# Mutating an antibody Fv against an MqsR family toxin

The target is a type II toxin-antitoxin system MqsR family toxin.

Target sequence: MLNLEIPNDALVMLQKLMDENKFEFAPRSKSHVISSLAKVIIENLTINDFKEFGFDHNGSRDLVFIFISDDDVQYYIKFKFLNNGEIVKFISFHEVEYK

Starting Fv (heavy chain H: and light chain L:, each numbered sequentially): VH: QVQLQESGPGLVAPSQSLSITCTVSGFSLTLDSVNWVRQPPGKGLEWLGMIDADGDTDYNSALKSRLSISKDNSKSQVFLKMNSLHTDDTARYYCARVEQGLSDYWGQGTTVTVSS VL: DIVLTQSPASLSASVGETVTITCRASGNIYNLLAWYQQKQGKSPQLLVYYASSLADGVPSRFSGSGSGTQYSLKINSLQPDDFGSYYCQHVFSPYTFGGGTKLEIK

Predicted complex (target, then binder):
């Protein structure tokens, strides 16, 4: 059984739920990709793409994961699980901007 | 090379507010989080709060009502504000880069003394 | 919130000895724990991450171990440069530190 507090297990569950179309985007999420592209980006993630734990504005202290995809266009991907791991909520899913 | 430098007021009166600026170089605030940590004289490290790349924050529950962390990505600066200072807030204040939950680079810290 | 309890609060040891410092978590933290070293008058430095991995440049005489709620930092063949304080930290929200262990070299 996966432990969704561990980044590697969180990645495995993220990939599973994306395949099952069990995901949603937060209303405030910054620019994001269409679902078919999101699935490709998530499918290609590895644990080396785990960046850090993050935060949600709601103050719930939910466990939030941040991955940065490793390709020509990097994506900042920030998500948490809902309903005890039944669905993924993307807080952010956008291209990384370097300044 | 990653560097962080804290700049603060030195001496502040009780009941006033503290503002500290962390200026960073060698990494981007659009990718990495920054921790704020303090250390009272002769005491241990106390986590204050953290701001992530998106600008979302979390704070030490005991201090949350008095703390505010913000940043300006284009200036490579992170700001700590603490209101309603007490003499117990006398400490050395650090900022640190966070990568994968780890504070891997620290500033030298700035000492703030809260005294009348 | 997770509470980290370090022990001992202080200890004295001679050069060449082996010491062990412990960090107990109030709940399972799944090896999401770091150790920091703070030498007198200096900023803290990352020593161990994810319970057992050494940060770059850290001598192999340092080792971290543990799982679940019990974690340890071991220093073999203690050197004068090891004097200072050691802190464990939970490395996800909230990012709480342990109370610290002050290591004094005789």
């Amino acid at each position: 059984m996966l432990n969704l507090e561990i980044p590697n297990d969180a990645l495995v569950m993220l990939q599973k739920l994306m395949d099952e179309n069990k995901f949603e985007f937060a209303p405030r999420s910054k620019s994001h990709v269409i679902s078919s592209l999101a699935k490709v980006i998530i499918e290609n993630l590895t644990i080396n793409d785990f960046k850090e734990f993050g935060f949600d504005h709601n103050g719930s202290r939910d466990l939030v994961f941040i991955f940065i995809s490793d390709d020509d266009v990097q994506y900042y991907i920030k998500f948490k699980f809902l309903n005890n791991g039944e669905i993924v909520k993307f807080i952010s899913f956008h291209e990384v901007e370097y300044k | 090379q990653v560097q962080l430098q804290e700049s603060g007021p030195g001496l502040v009166a009780p009941s006033q507010s503290l503002s500290i600026t962390c200026t960073v170089s060698g990494f981007s605030l659009t990718l990495d989080s920054v921790n704020w940590v303090r250390q009272p004289p002769g005491k241990g490290l106390e986590w204050l709060g953290m701001i992530d790349a998106d600008g979302d924050t979390d704070y030490n529950s005991a201090l949350k009502s008095r703390l505010s962390i913000s940043k300006d990505n284009s200036k490579s600066q992170v700001f700590l504000k603490m209101n309603s200072l007490h003499t117990d807030d006398t400490a050395r204040y650090y900022c640190a880069r966070v990568e994968q939950g780890l504070s891997d680079y620290w500033g030298q810290g700035t000492t703030v003394t809260v005294s009348s | 919130d997770i509470v980290l309890t370090q022990s001992p609060a202080s200890l004295s040891a001679s050069v060449g000895e082996t010491v062990t410092i412990t960090c107990r978590a109030s709940g399972n933290i799944y090896n999401l724990l770091a150790w920091y070293q703070q030498k007198q008058g200096k900023s803290p430095q990352l020593l161990v991450y994810y319970a057992s991995s050494l940060a770059d440049g850290v001598p192999s005489r340092f080792s971290g171990s543990g799982s679940g709620t019990q974690y340890s930092l071991k220093i073999n063949s203690l050197q004068p440069d090891d004097f200072g304080s050691y802190y464990c930290q939970h490395v996800f929200s909230p990012y709480t530190f342990g109370g610290g262990t002050k290591l004094e070299i005789k």

All structures and outcomes here are model predictions, not experimental measurements.

## Variant 1

Following H:Leu31Gly and H:Gln100Phe, how does binding compare with the baseline, the best design so far?

Prediction: It binds far worse than the baseline, here the starting Fv. H:Leu31 in CDR-H1 packs against target Val96 and Tyr98, while H:Gln100 in CDR-H3 hydrogen-bonds to the backbone at target Phe50 and Lys51. The variant cannot be placed reliably on the target. Glycine removes a hydrophobic contact and phenylalanine adds bulk, so either could be responsible.

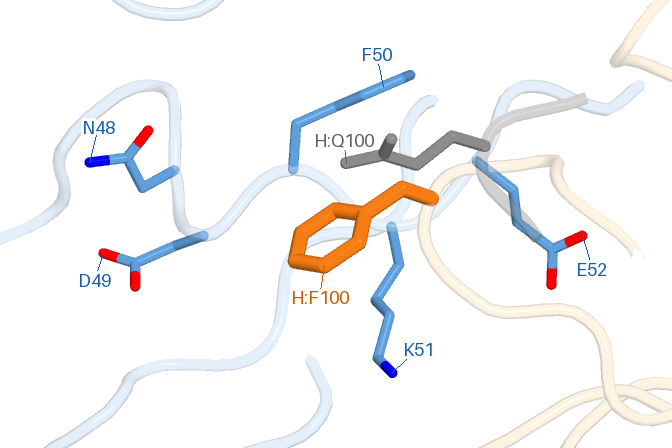
H:Gln100Phe near target Phe50 and Lys51, with the old side chain gray, the new one orange and target residues blue. These views use one predicted model apiece and draw its polar contacts as dashes; the text goes by what most predictions agree on, which may be fewer bonds.

## Variant 2

Should I prioritize H:Met50Leu with H:Asp54Met?

Prediction: No, binding is expected to fall. In CDR-H2, H:Met50 rests against target Phe55. H:Asp54 forms salt bridges with target Lys30 and Lys78 and hydrogen bonds with Ser92 and His94. The variant's binding position is uncertain, but methionine is a poor substitute for a carboxylate in such polar surroundings.

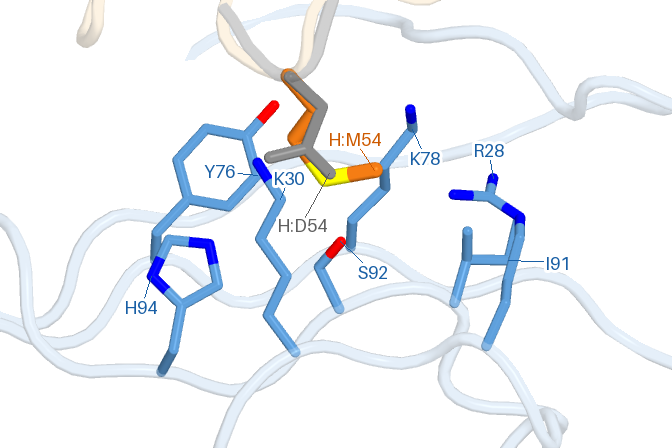
H:Asp54Met overlaid on the baseline pose, near target Lys30, Lys78, Ser92 and His94.

## Variant 3

Does the variant with H:Gln100Gly and H:Gly101Asn gain or lose affinity?

Prediction: It gains affinity and becomes the baseline. H:Gly100 gives up contact with target Phe50 but keeps the backbone hydrogen bond to Lys51, which needs no side chain. Where H:Gly101 only grazes target Glu52, asparagine packs against Glu52 and Phe53 and hydrogen-bonds to the Phe53 backbone. This extra hold on the target strand plausibly helps. Target Phe55 also trades contacts with H:Met50 and H:Asp52 for one with L:Phe92.

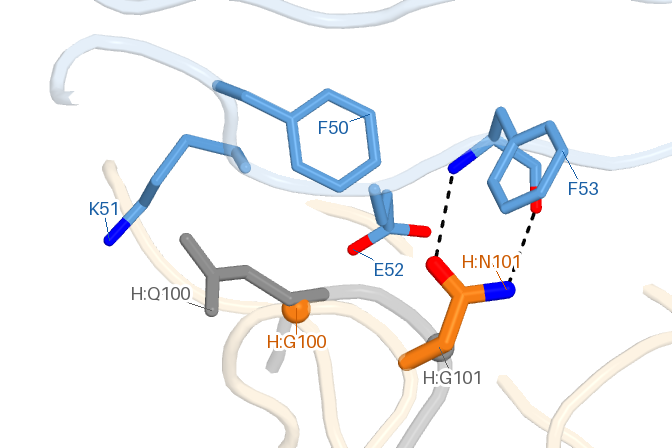
H:Gln100Gly and H:Gly101Asn beside target Phe50, Lys51, Glu52 and Phe53.

## Variant 4

Is H:Ala53Asp with H:Asn101Ser a neutral change for binding?

Prediction: No, it is strongly detrimental, and no dependable pose emerges. H:Ala53 sits against target Tyr76, where aspartate would put a charge beside an aromatic ring in an already acidic CDR-H2. Serine may also be too short to reproduce the hydrogen bond from H:Asn101 to the target Phe53 backbone.

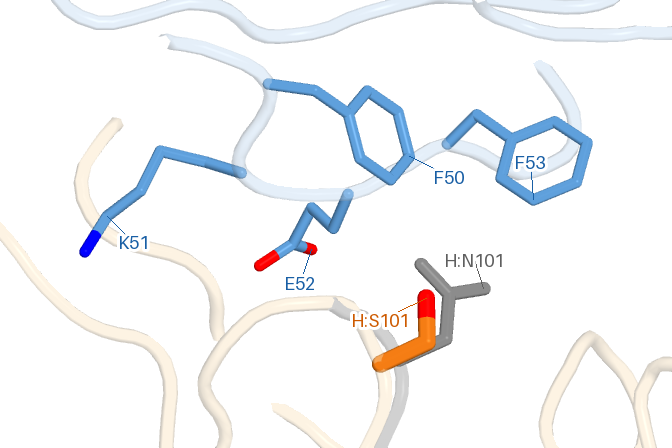
H:Asn101Ser overlaid on the baseline pose, near target Glu52 and Phe53.

## Variant 5

How does binding compare with the baseline after H:Asp52His and H:Asp54Ser?

Prediction: It binds far worse. Both aspartates form salt bridges with target Lys78, and H:Asp54 also hydrogen-bonds to Ser92 and His94. The model finds no convincing arrangement for the variant. Removing two of the lysine's acidic partners at once may be too costly.

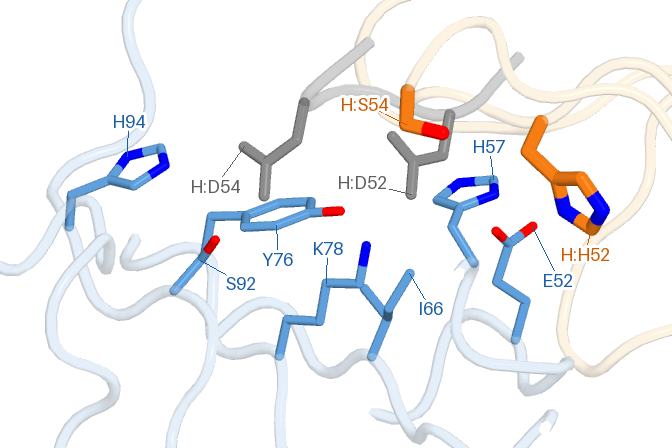
H:Asp52His and H:Asp54Ser near target His57, Tyr76, Lys78 and Ser92.

## Variant 6

Should I prioritize H:Leu31Ile with H:Ser33Pro?

Prediction: No, modelled binding falls sharply. H:Leu31 packs against target Ile68, Val96 and Tyr98, whereas isoleucine reaches only the first two. H:Pro33 touches target Glu52 but cannot supply serine's hydrogen bond to it. Both losses could matter, and proline may also distort CDR-H1.

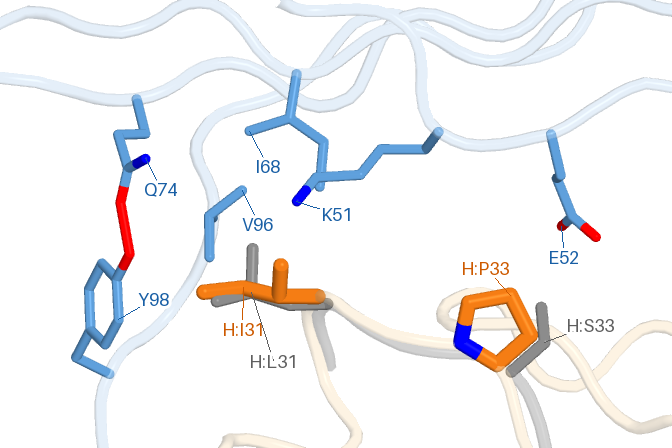
H:Leu31Ile and H:Ser33Pro near target Glu52, Ile68, Val96 and Tyr98.

## Variant 7

Does the variant with H:Thr30Asn and L:Phe92Asn gain or lose affinity?

Prediction: It loses affinity. H:Thr30 hydrogen-bonds to the target Glu97 backbone, which asparagine only brushes. In CDR-L3, L:Phe92 covers target Phe53, Gly54, Phe55 and Leu63. L:Asn92 keeps only Phe55, although it adds a hydrogen bond to that residue's backbone. A polar amide probably suits this hydrophobic patch poorly.

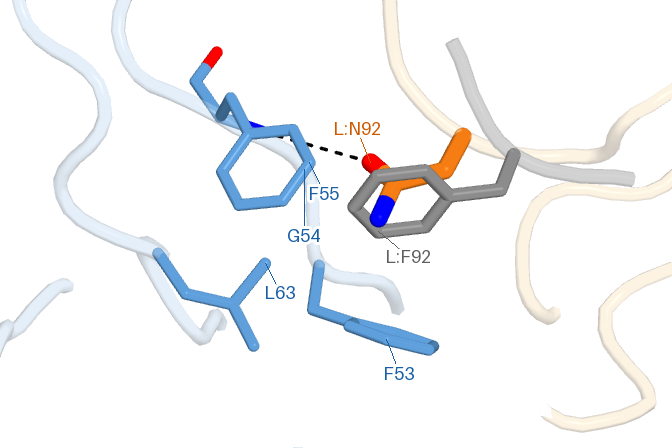
L:Phe92Asn beside target Phe53, Gly54, Phe55 and Leu63.

## Variant 8

Is H:Asp52Leu with H:Asp58Gly neutral for binding?

Prediction: No, it is beneficial, and this becomes the baseline. H:Leu52 exchanges a salt bridge with target Lys78 for packing against His57, while H:Gly58 loses most of its contact with that histidine. H:Asp56 gains a hydrogen bond to target His57, and H:Asp54 loses one to His94. These trades do not clearly explain the gain, though thinning the cluster of aspartates in CDR-H2 may help.

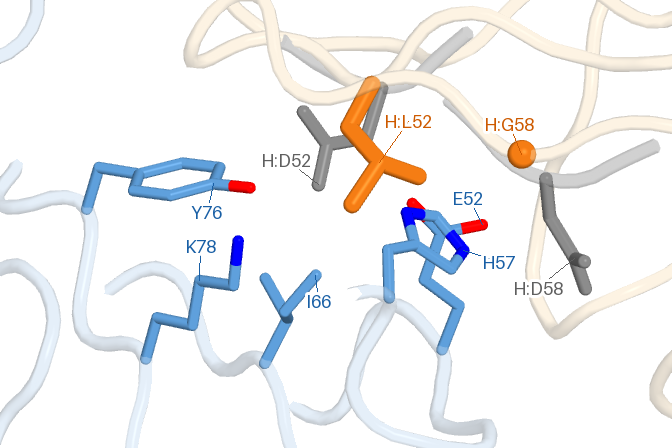
H:Asp52Leu and H:Asp58Gly near target His57 and Lys78.

## Variant 9

Following H:Val98Leu and H:Gly100Lys, how does binding compare with the baseline?

Prediction: It binds worse. At H:98, valine and leucine both make only marginal contact with target Glu52. At H:100, lysine retains the backbone hydrogen bond to target Lys51. These unchanged contacts leave the decline unexplained.

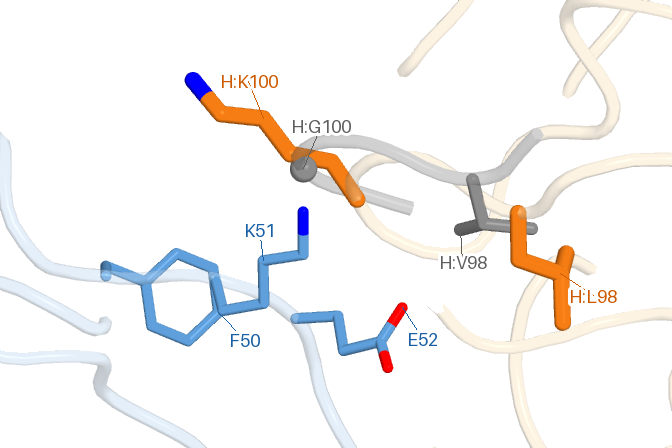
H:Val98Leu and H:Gly100Lys near target Phe50, Lys51 and Glu52.

## Variant 10

Should I prioritize H:Thr30Glu with H:Asp56His?

Prediction: No, binding is expected to drop steeply. H:Thr30 hydrogen-bonds to the target Glu97 backbone, while H:Asp56 pairs with target Lys78 and hydrogen-bonds to His57. The variant has no trustworthy pose. Glutamate could be repelled by target Glu97, and histidine cannot replace the negative charge facing Lys78.

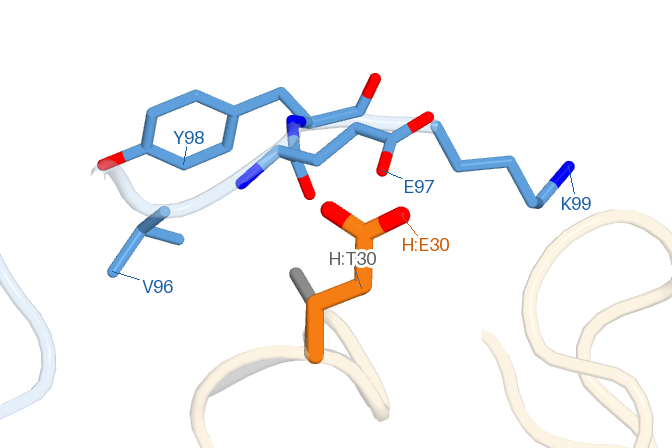
H:Thr30Glu overlaid on the baseline pose, near target Val96, Glu97 and Tyr98.

## Variant 11

Does the variant with H:Leu52Glu and H:Gly100Lys gain or lose affinity?

Prediction: It gains a great deal and becomes the baseline. H:Glu52 keeps leucine's packing against target His57, adds a hydrogen bond to it and restores the salt bridge with Lys78, despite lying near the like-charged target Glu52. Elsewhere, L:Tyr95 gains a hydrogen bond to target Glu52, and H:Asp56 loses its bond to His57.

H:Lys100 again keeps the backbone bond to target Lys51. Since it also appears in variant 9, glutamate is the likelier source of the gain, perhaps because it combines leucine's packing with aspartate's charge. Neither mutation is tested alone.

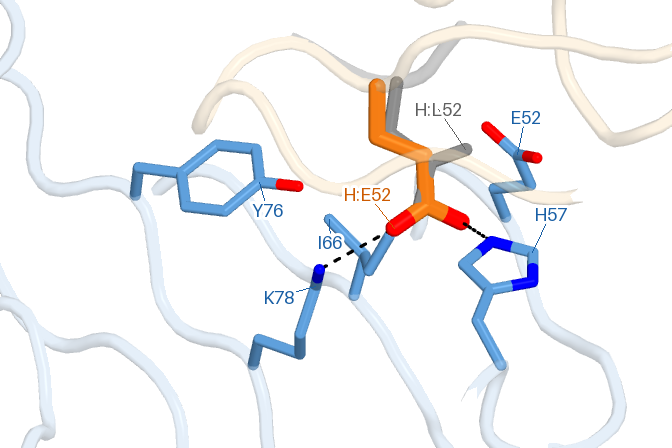
H:Leu52Glu near target Glu52, His57 and Lys78.

## Variant 12

Is H:Phe27Glu with L:Ser93Met a neutral change?

Prediction: No, it is very damaging to binding, and the pose becomes uncertain. H:Phe27 has no stable target contact, but an aromatic residue here commonly supports CDR-H1 from within, so a charge could unsettle the loop. L:Ser93 lies against target Phe55, where methionine may be too large.

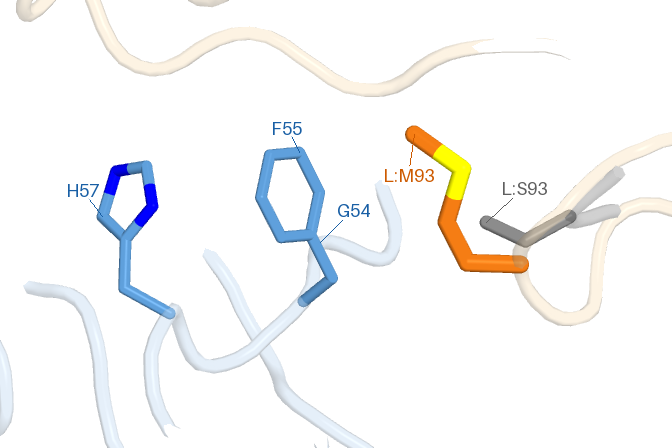
L:Ser93Met near target Gly54, Phe55 and His57.

## Variant 13

How does binding compare with the baseline after H:Thr30Pro and H:Leu31Asn?

Prediction: It binds far worse. H:Pro30 touches target Glu97 but loses threonine's hydrogen bond to its backbone. H:Leu31 packs against target Ile68 and Val96, while asparagine retains only Ile68. Together, the mutations appear to weaken both the polar and the hydrophobic hold of CDR-H1.

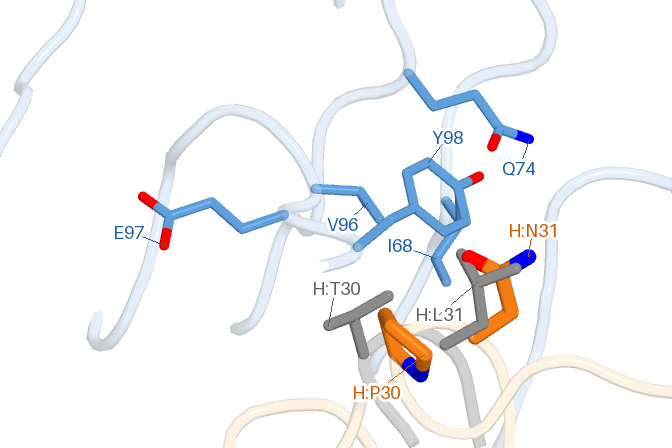
H:Thr30Pro and H:Leu31Asn near target Ile68, Val96 and Glu97.

## Variant 14

Should I prioritize H:Ser103Phe with L:Phe92Val?

Prediction: Yes, modelled binding rises, making this the baseline. Neither serine nor phenylalanine at H:103 contacts the target consistently. L:Val92 stays on target Phe53, Gly54 and Phe55 but no longer reaches Leu63. New packing appears between H:Val98 and target Glu52, and between L:Tyr50 and target Asn3 and Leu4. The benefit may therefore be indirect, through a change in how the loops sit.

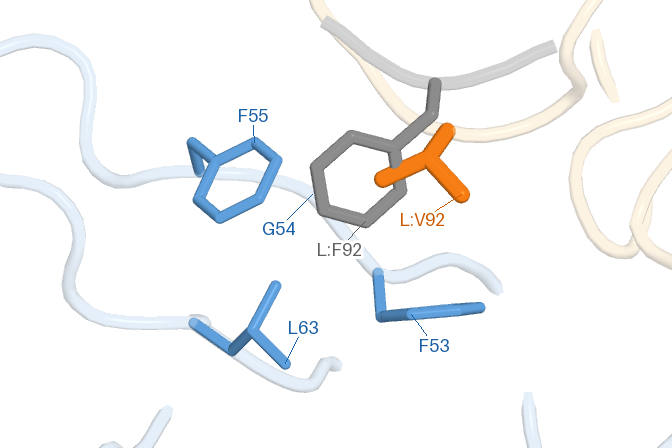
L:Phe92Val beside target Phe53, Gly54, Phe55 and Leu63.

## Variant 15

Does the variant with H:Ser33Gly and L:Tyr50Arg gain or lose affinity?

Prediction: It loses much of its affinity. Glycine removes the hydrogen bond from H:Ser33 to target Glu52. In CDR-L2, arginine fails to maintain the packing of L:Tyr50 against target Asn3 and Leu4. Neither new residue makes a lasting contact, and added packing between L:Tyr30 and target Glu5 apparently cannot compensate.

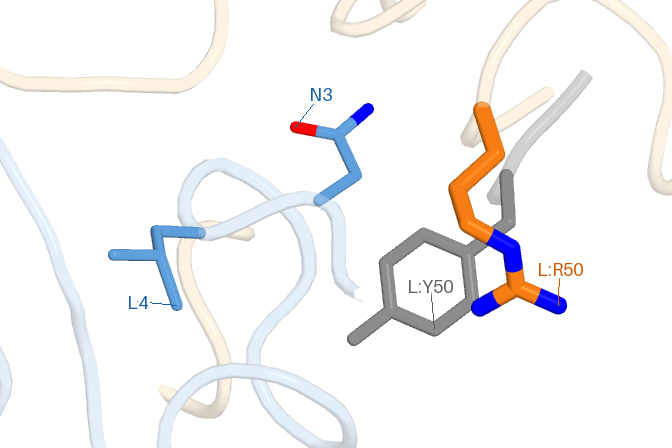
L:Tyr50Arg near target Asn3 and Leu4.

## Variant 16

Is H:Ser33Tyr with L:Tyr50Thr neutral for binding?

Prediction: No, it is highly detrimental. H:Tyr33 packs against target Glu52 and Ile66 but lacks serine's hydrogen bond, and L:Thr50 loses contact with target Asn3 and Leu4. H:Met50, H:Asp54 and H:Val98 each lose an interaction too, suggesting that the bulky ring displaces its neighbors. All three replacements of H:Ser33 lose its bond to target Glu52, though each comes with a second mutation.

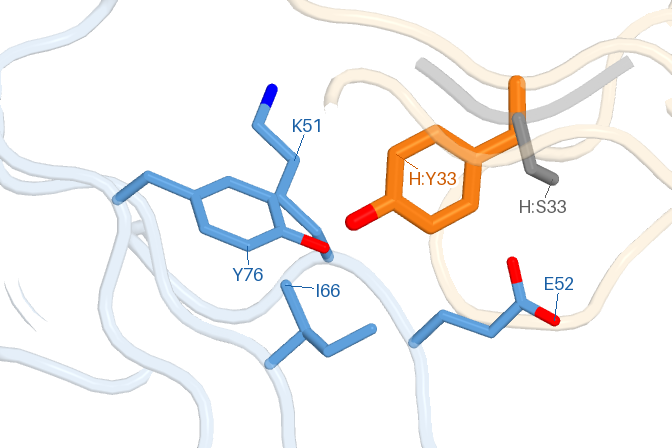
H:Ser33Tyr near target Glu52, Ile66 and Tyr76.

## Variant 17

Following H:Leu31Ala and L:Leu32Arg, how does binding compare with the baseline?

Prediction: It binds worse. H:Ala31 keeps target Val96 but falls short of Ile68. In CDR-L1, L:Arg32 preserves leucine's packing on target Phe53 and adds a hydrogen bond to the Glu5 backbone. H:Ser28 and H:Thr30 also gain hydrogen bonds, but L:Tyr50 loses target Asn3 and Leu4. The lost packing seems to outweigh the added polar contacts.

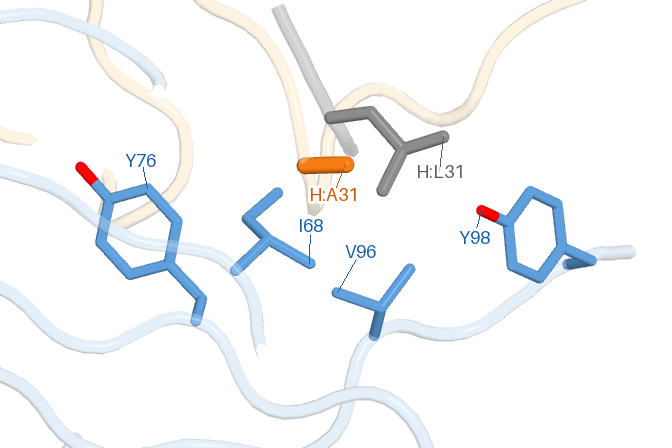
H:Leu31Ala near target Ile68 and Val96.

## Variant 18

Should I prioritize L:Ala51Val with L:Val92Phe?

Prediction: There is no particular reason to, as expected binding is about the same and the baseline stays. L:51 has no steady target contact with either side chain. L:Phe92 keeps target Phe53, Gly54 and Phe55 and regains Leu63. Valine and phenylalanine thus both seem acceptable at L:92, which points to H:Phe103 as the source of the gain in variant 14, although the accompanying L:Ala51Val prevents a clean comparison.

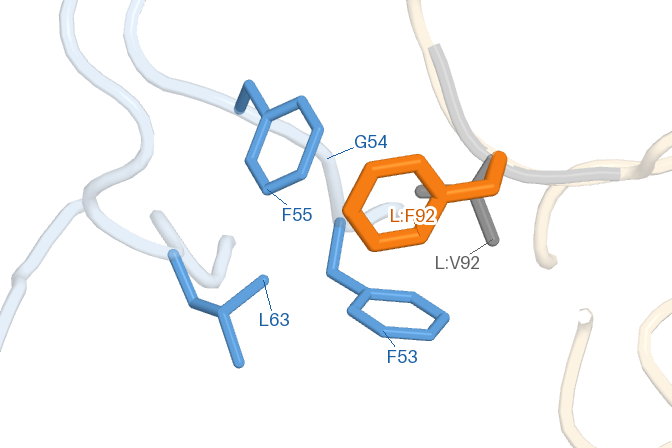
L:Val92Phe beside target Phe53, Gly54, Phe55 and Leu63.

## The final design

Variant 14 is the best overall. It has a confidently modelled interface and is predicted to bind far better than the starting Fv. It carries H:Asp52Glu, H:Asp58Gly, H:Gln100Lys, H:Gly101Asn, H:Ser103Phe and L:Phe92Val.

Final sequence: VH: QVQLQESGPGLVAPSQSLSITCTVSGFSLTLDSVNWVRQPPGKGLEWLGMIEADGDTGYNSALKSRLSISKDNSKSQVFLKMNSLHTDDTARYYCARVEKNLFDYWGQGTTVTVSS VL: DIVLTQSPASLSASVGETVTITCRASGNIYNLLAWYQQKQGKSPQLLVYYASSLADGVPSRFSGSGSGTQYSLKINSLQPDDFGSYYCQHVVSPYTFGGGTKLEIK

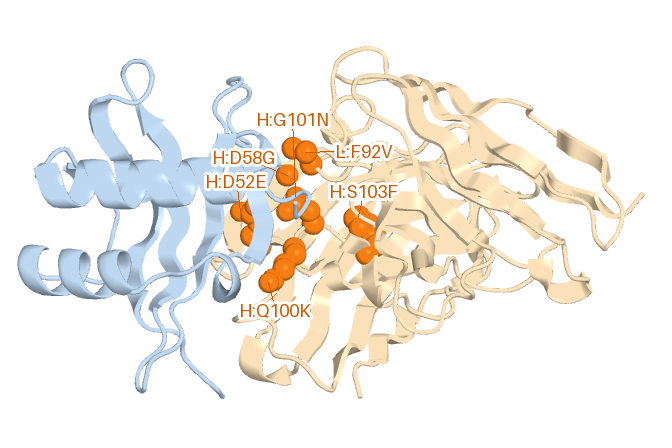
The final complex, with the target pale blue, the binder pale orange and side chains that differ from the start as orange spheres.

## What this target wants from a binder

Because the mutations come in pairs, preferences at individual positions remain inferences. Around target Lys78, the predictions favor acidic side chains: H:Glu52, which also engages His57, together with H:Asp54 and H:Asp56. Small, nonpolar H:Ala53 suits target Tyr76.

Along the target strand from Lys51 to Phe55, they favor specific polar partners. H:Asp32 and H:Glu99 pair with Lys51, H:Ser33 and L:Tyr95 hydrogen-bond to Glu52, and H:Asn101 bonds to the Phe53 backbone. H:100 bonds through its own backbone and accepts glycine or lysine.

Nonpolar packing completes the favored interface, with H:Leu31 on target Ile68 and Val96, valine or phenylalanine at L:92 over Phe53 and Phe55, and L:Tyr50 on Asn3 and Leu4. H:Thr30 adds a hydrogen bond to the target Glu97 backbone, and H:Phe103 may help indirectly.

The predictions argue against replacing H:Thr30, H:Leu31 or H:Ser33, removing the charge at H:54 or H:56, and putting polar or charged side chains in place of hydrophobic packing, even where they add a hydrogen bond.